# Nanobody design against the UPF0125 protein NCTC13336_00301

The target was the UPF0125 protein NCTC13336_00301 from Neisseriaceae, possibly a single domain of it.

Target sequence: MIEIEIAYGTAETQFLQCLTVPAGTTARQALLQSGLAAAFPQADLSAPLGIFGRQVKDDTPLRGGDRVELYRPLAADPKEARRRRAARKPSQQDTTA

Starting nanobody, numbered sequentially along the chain: QVQLQESGGGLVQAGGSLRLSCAASGYTSSIKVTAWYRQAPGKEREFVAAILSYGSTFYADSVKGRFTISRDNAKNTVYLQMNSLKPEDTAVYYCAAQSRRGDLFTLYWGQGTQVTVSS

All structures and binding effects described here were predicted by computation, and none was measured.

## CDR2 and CDR3 against the target's helices and loops

The first step was Leu52Lys in the binder's CDR2, and its predicted effect was strongly negative. Leu52 had rested against target Ser46, whereas the lysine variant could not be placed reliably on the target. A charged side chain may have been poorly accommodated there. The starting design remained the parent, the design on which the next change was made.

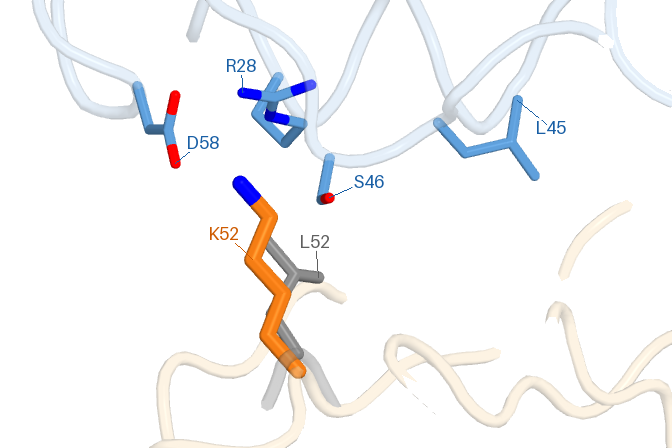
Leu52Lys laid onto the parent's pose near target Arg28, Leu45, Ser46 and Asp58, with the old side chain gray, the new one orange and target residues blue. Each close-up shows one of several predicted models, with close polar atoms joined by dashes; the discussion ignores those that don't recur across predictions.

Thr106Val, in CDR3, was predicted to be harmless. Threonine and valine both just grazed target Pro41, suggesting that the hydroxyl contributed little. Binder Ala60 picked up a contact with target Gln33, but with no overall gain the change was not kept.

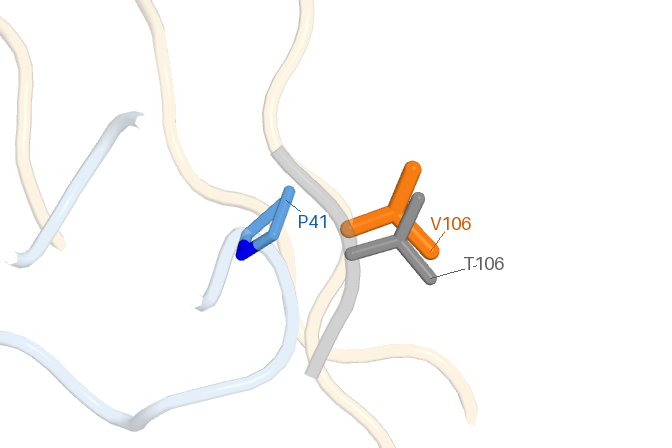
Thr106Val beside target Pro41.

Ala50Met, in CDR2, was predicted to be very harmful. Alanine had only brushed target Leu32, and with methionine no dependable complex emerged. One possible reading is that the gap had room for a methyl group but not a long side chain.

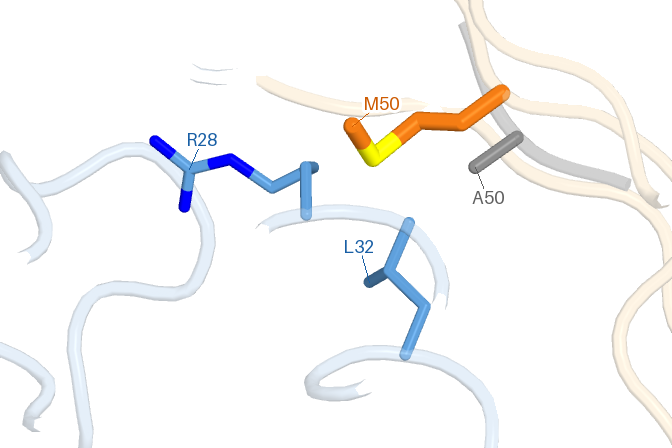
Ala50Met with target Arg28 and Leu32.

For Leu107Ile in CDR3, the predicted effect was negative. Leucine had packed against target Ala37 and Pro41, while the isoleucine variant's binding mode was uncertain. These residues match in size and differ in where they branch, so shape probably mattered here.

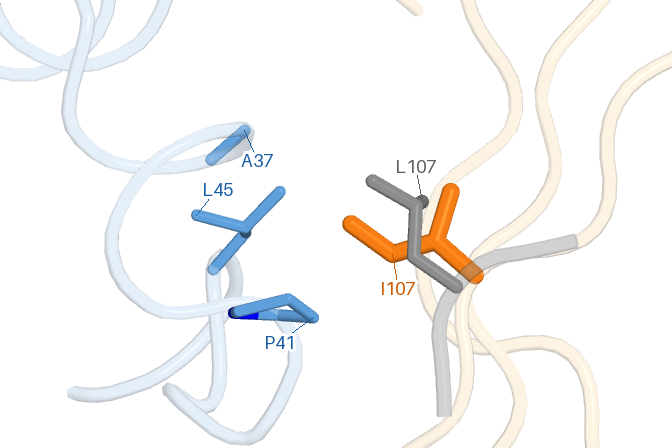
Leu107Ile with target Ala37, Pro41 and Leu45.

The next step, Phe58Trp in CDR2, was predicted to be harmful. Phenylalanine had lain against target Arg28, Leu32 and Asp58. Tryptophan kept those neighbors and also reached target Thr26 and Asp59. The contacts did not explain the setback, but they showed that covering more surface need not improve a design.

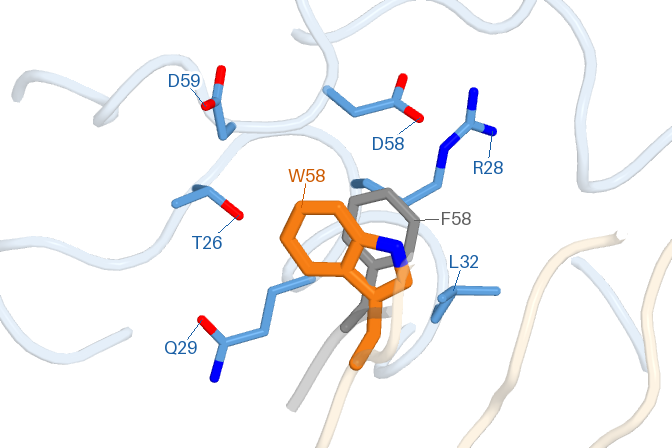
Phe58Trp among target Thr26, Arg28, Leu32, Asp58 and Asp59.

## CDR3 and CDR1 near the target's Pro41–Ser46 loop

Gln98Phe, in CDR3, had a strongly negative predicted effect. Glutamine had hydrogen-bonded to the backbone of target Ala43 and Leu45 and packed against Asp44 and Leu45. The variant yielded no convincing arrangement with the target. A phenyl ring cannot supply those hydrogen bonds, and its bulk may also have crowded the loop.

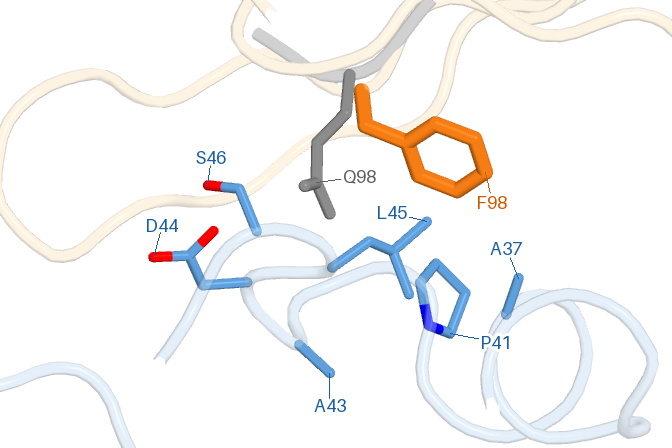
Gln98Phe laid onto the parent's pose near target Ala43, Asp44 and Leu45.

Next door, Ser99Ala was predicted to be neutral. Neither serine nor alanine made a lasting contact with the target, which probably explains why the hydroxyl was dispensable. The parent stayed as it was.

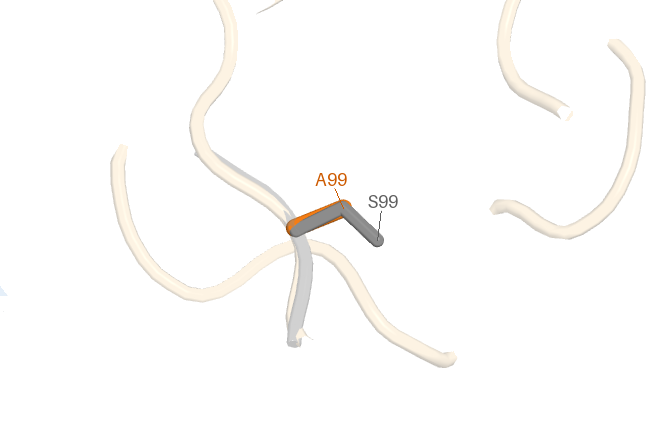
Ser99Ala, with no target residue close enough to be drawn.

In CDR1, Lys32Arg was predicted to be harmless. Lysine had scarcely reached target Ser46, whereas arginine formed a hydrogen bond to it. Elsewhere, the backbone hydrogen bond between binder Asp61 and target Gln33 disappeared, perhaps offsetting the gain. Lysine was retained.

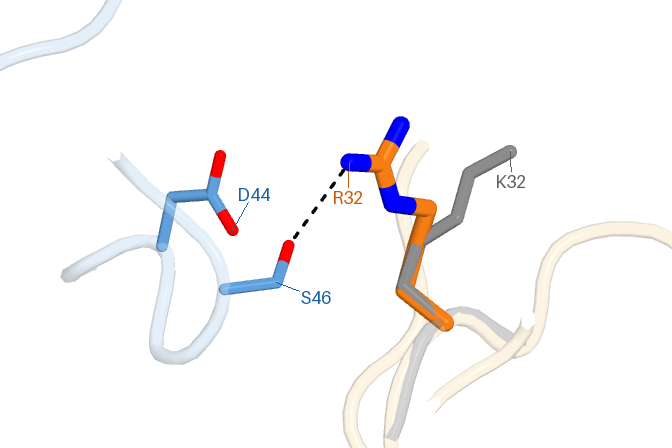
Lys32Arg near target Asp44 and Ser46, with the old binder laid onto the new pose.

## CDR2 around target Arg28 and Leu32

Leu52Phe was predicted to be helpful, and this variant became the parent. Where leucine had contacted only target Ser46, phenylalanine also reached Leu32 and Leu45. The larger ring plausibly bridged hydrophobic side chains from the target's helix and loop. In the binder's framework, Ala60 gained packing and Asp61 an additional hydrogen bond, both with target Gln33, while binder Gln98 lost its contact with target Asp44.

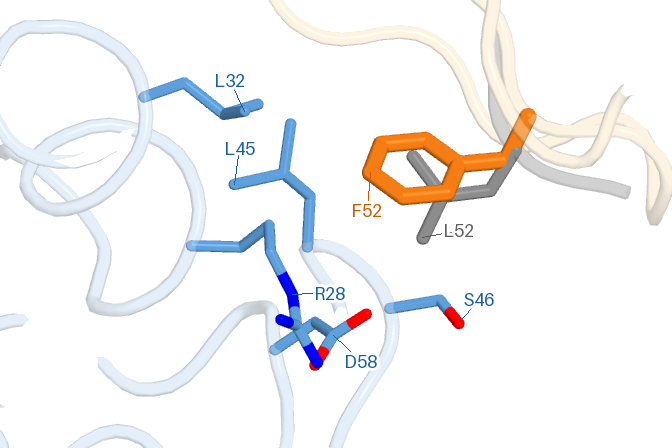
Leu52Phe with target Arg28, Leu32, Leu45 and Ser46.

On the Phe52 parent, Phe58Glu had a negative predicted effect. Glutamate still touched target Arg28 and Leu32, but its carboxylate sat close to that of target Asp58, making repulsion a likely cause. Packing was also lost between binder Val33, Phe52 and Ala60 and target Leu45, Leu32 and Gln33, respectively. A new hydrogen bond from binder Tyr37 to the backbone of target Leu32 evidently did not compensate.

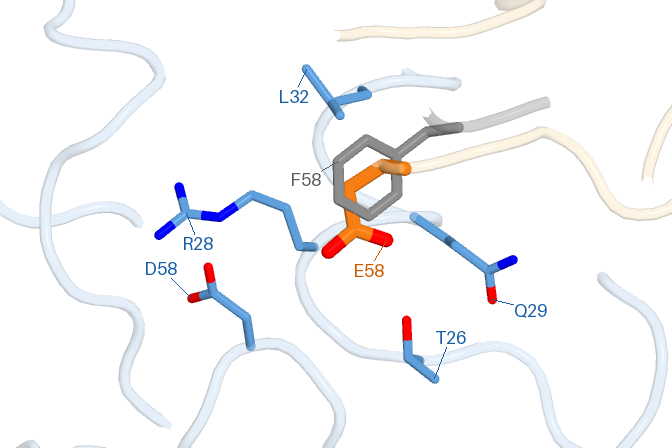
Phe58Glu with target Arg28, Leu32 and Asp58.

Phe58Val was predicted to make little difference and was not carried forward. Valine contacted target Arg28, Gln29 and Leu32 but no longer Asp58. Binder Tyr37 again bonded to the backbone of target Leu32, while binder Ala60 and Asp61 lost their contacts with target Gln33. An aromatic ring was apparently optional at this position.

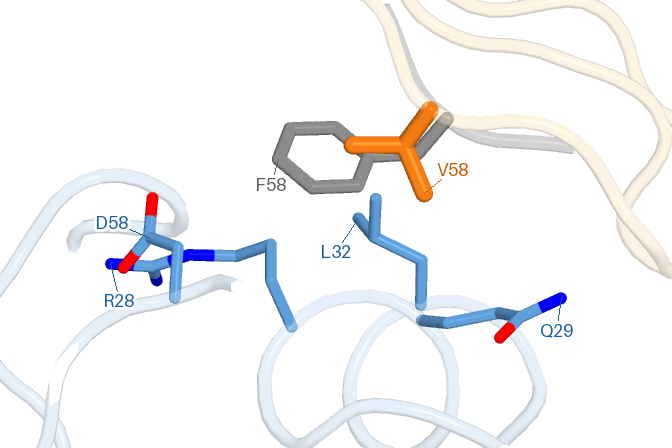
Phe58Val with target Arg28, Gln29, Leu32 and Asp58.

## The CDRs across the target's loop and helix faces

Gln98Asn, in CDR3, had a positive predicted effect and joined Leu52Phe in the parent. The shorter amide preserved the hydrogen bonds to the backbone of target Ala43 and Leu45, along with the packing against Leu45. The gains appeared elsewhere: binder Leu107 formed a backbone-to-backbone hydrogen bond with target Pro41, and binder Tyr54 bonded to target Asp58. Removing a methylene may have let the binder settle closer while keeping the same polar anchor.

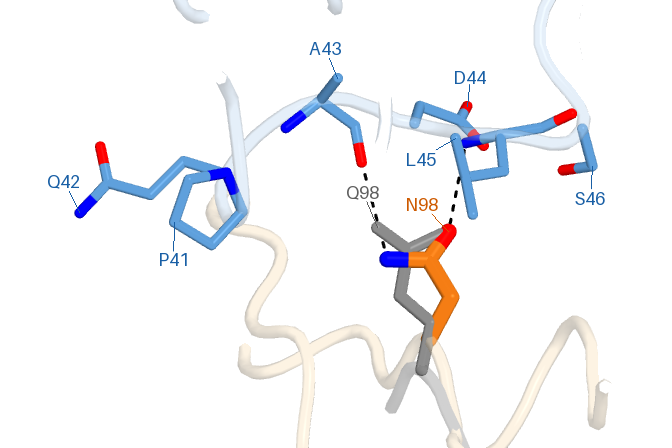
Gln98Asn beside the target segment from Pro41 to Ser46.

With that parent, Phe58Pro was predicted to be harmless. Proline kept only target Leu32 among phenylalanine's partners. As with valine, binder Tyr37 gained a hydrogen bond to the backbone of target Leu32, and binder Ala60 and Asp61 let go of target Gln33. The interface seemed able to trade one set of contacts for another, and Phe58 stayed.

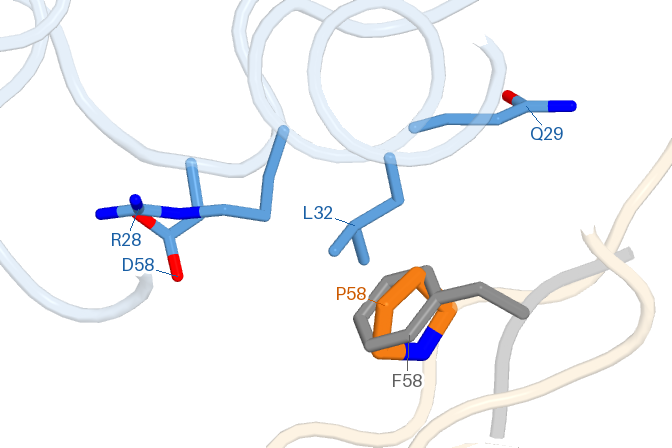
Phe58Pro with target Arg28, Gln29, Leu32 and Asp58.

The predicted effect of Leu107Phe, in CDR3, was negative. Phenylalanine maintained the packing against target Ala37 and Pro41 and the backbone hydrogen bond with Pro41, and it added a contact with Leu45. Nothing in those contacts accounted for the decline. Taken with the isoleucine result, it suggested a site that suited leucine's particular shape.

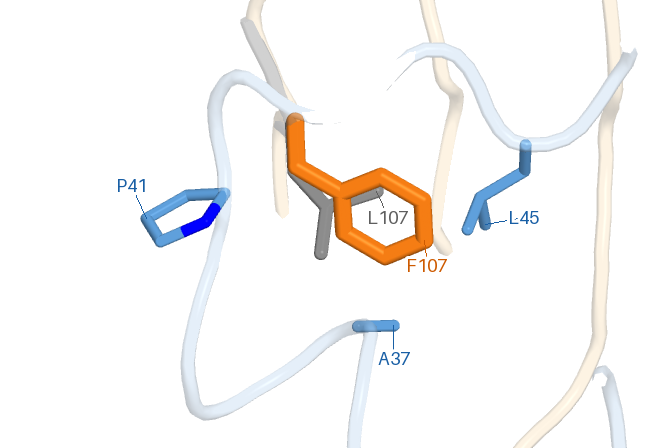
Leu107Phe with target Ala37, Pro41 and Leu45.

Lys32Tyr, in CDR1, was predicted to be severely harmful. Lysine had made only glancing contact with target Ser46, yet the tyrosine variant could not be positioned with any certainty. So light a contact hardly explained the loss. Because arginine had been tolerated on an earlier parent, positive charge or flexibility may have mattered.

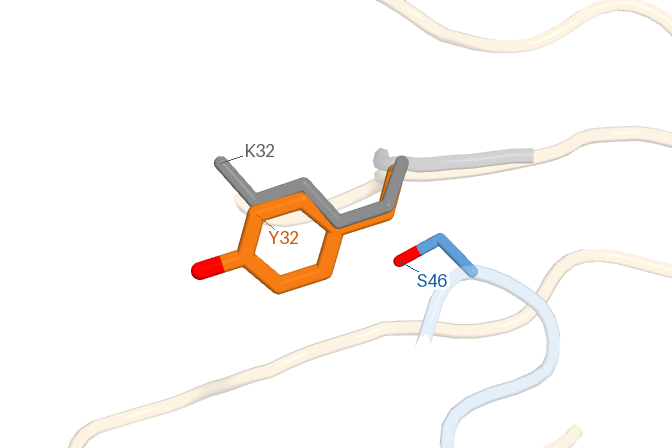
Lys32Tyr near target Ser46.

Tyr59Ser, in CDR2, had a neutral predicted effect and was not adopted. Both residues hydrogen-bonded to target Gln29 through their own backbone, which probably explains why the ring could be removed at little cost.

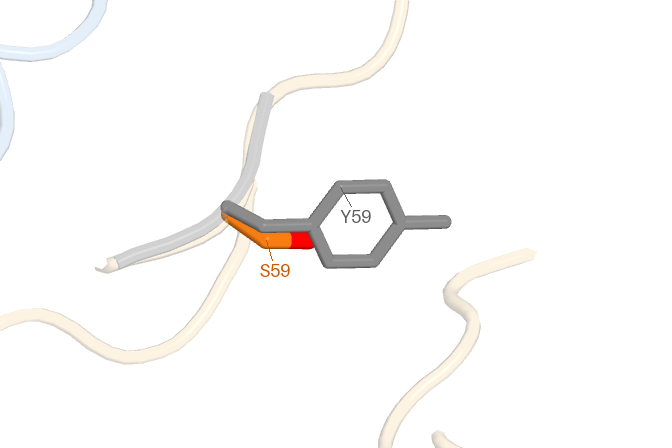
Close-up of Tyr59Ser, with no target residue drawn.

## The interface as a whole

The best design carried Leu52Phe/Gln98Asn. Relative to the starting nanobody, the predicted effect of the pair was strongly positive, although the interface was modelled with only moderate confidence.

Final sequence: QVQLQESGGGLVQAGGSLRLSCAASGYTSSIKVTAWYRQAPGKEREFVAAIFSYGSTFYADSVKGRFTISRDNAKNTVYLQMNSLKPEDTAVYYCAANSRRGDLFTLYWGQGTQVTVSS

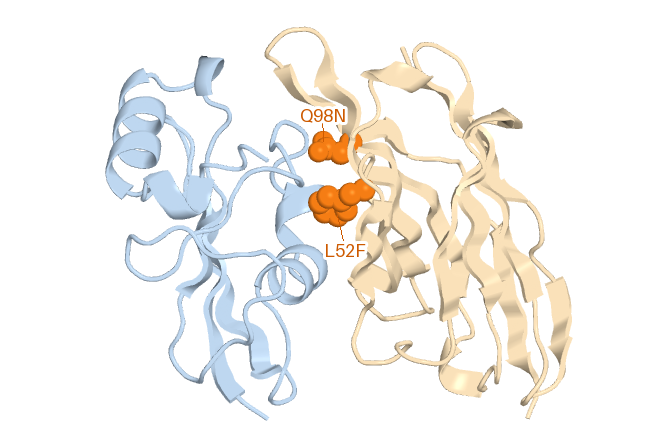
The whole final complex, with the target pale blue, the binder pale orange and the Leu52Phe/Gln98Asn side chains as orange spheres.

Along the target's Pro41–Ser46 loop, the predictions favored an amide at binder position 98, preferably asparagine, to bond with the backbone of target Ala43 and Leu45. They preferred leucine at binder position 107, against target Ala37 and Pro41. At binder position 52 they favored phenylalanine, which in the final model lay against target Arg28, Leu32 and Ser46. Binder position 58 accepted phenylalanine, valine or proline, all nonpolar and all touching target Leu32, while binder position 32 accepted lysine or arginine.

Other modelled contacts were never varied, so their preferences remained unknown. These included binder Phe47 against target Leu32 and Gln33, binder Asp61 bonding to target Gln29 and Gln33, binder Val33 against target Leu45, and binder Phe105 across target Gln42, Ala43, Asp44 and Pro73.

On the binder, the predictions argued against lysine at 52, glutamate or tryptophan at 58, methionine at 50, tyrosine at 32, phenylalanine at 98, and isoleucine or phenylalanine at 107. Overall, they favored well-fitted hydrophobic side chains around target Leu32 and Pro41, together with a short polar anchor to the backbone of the target's loop.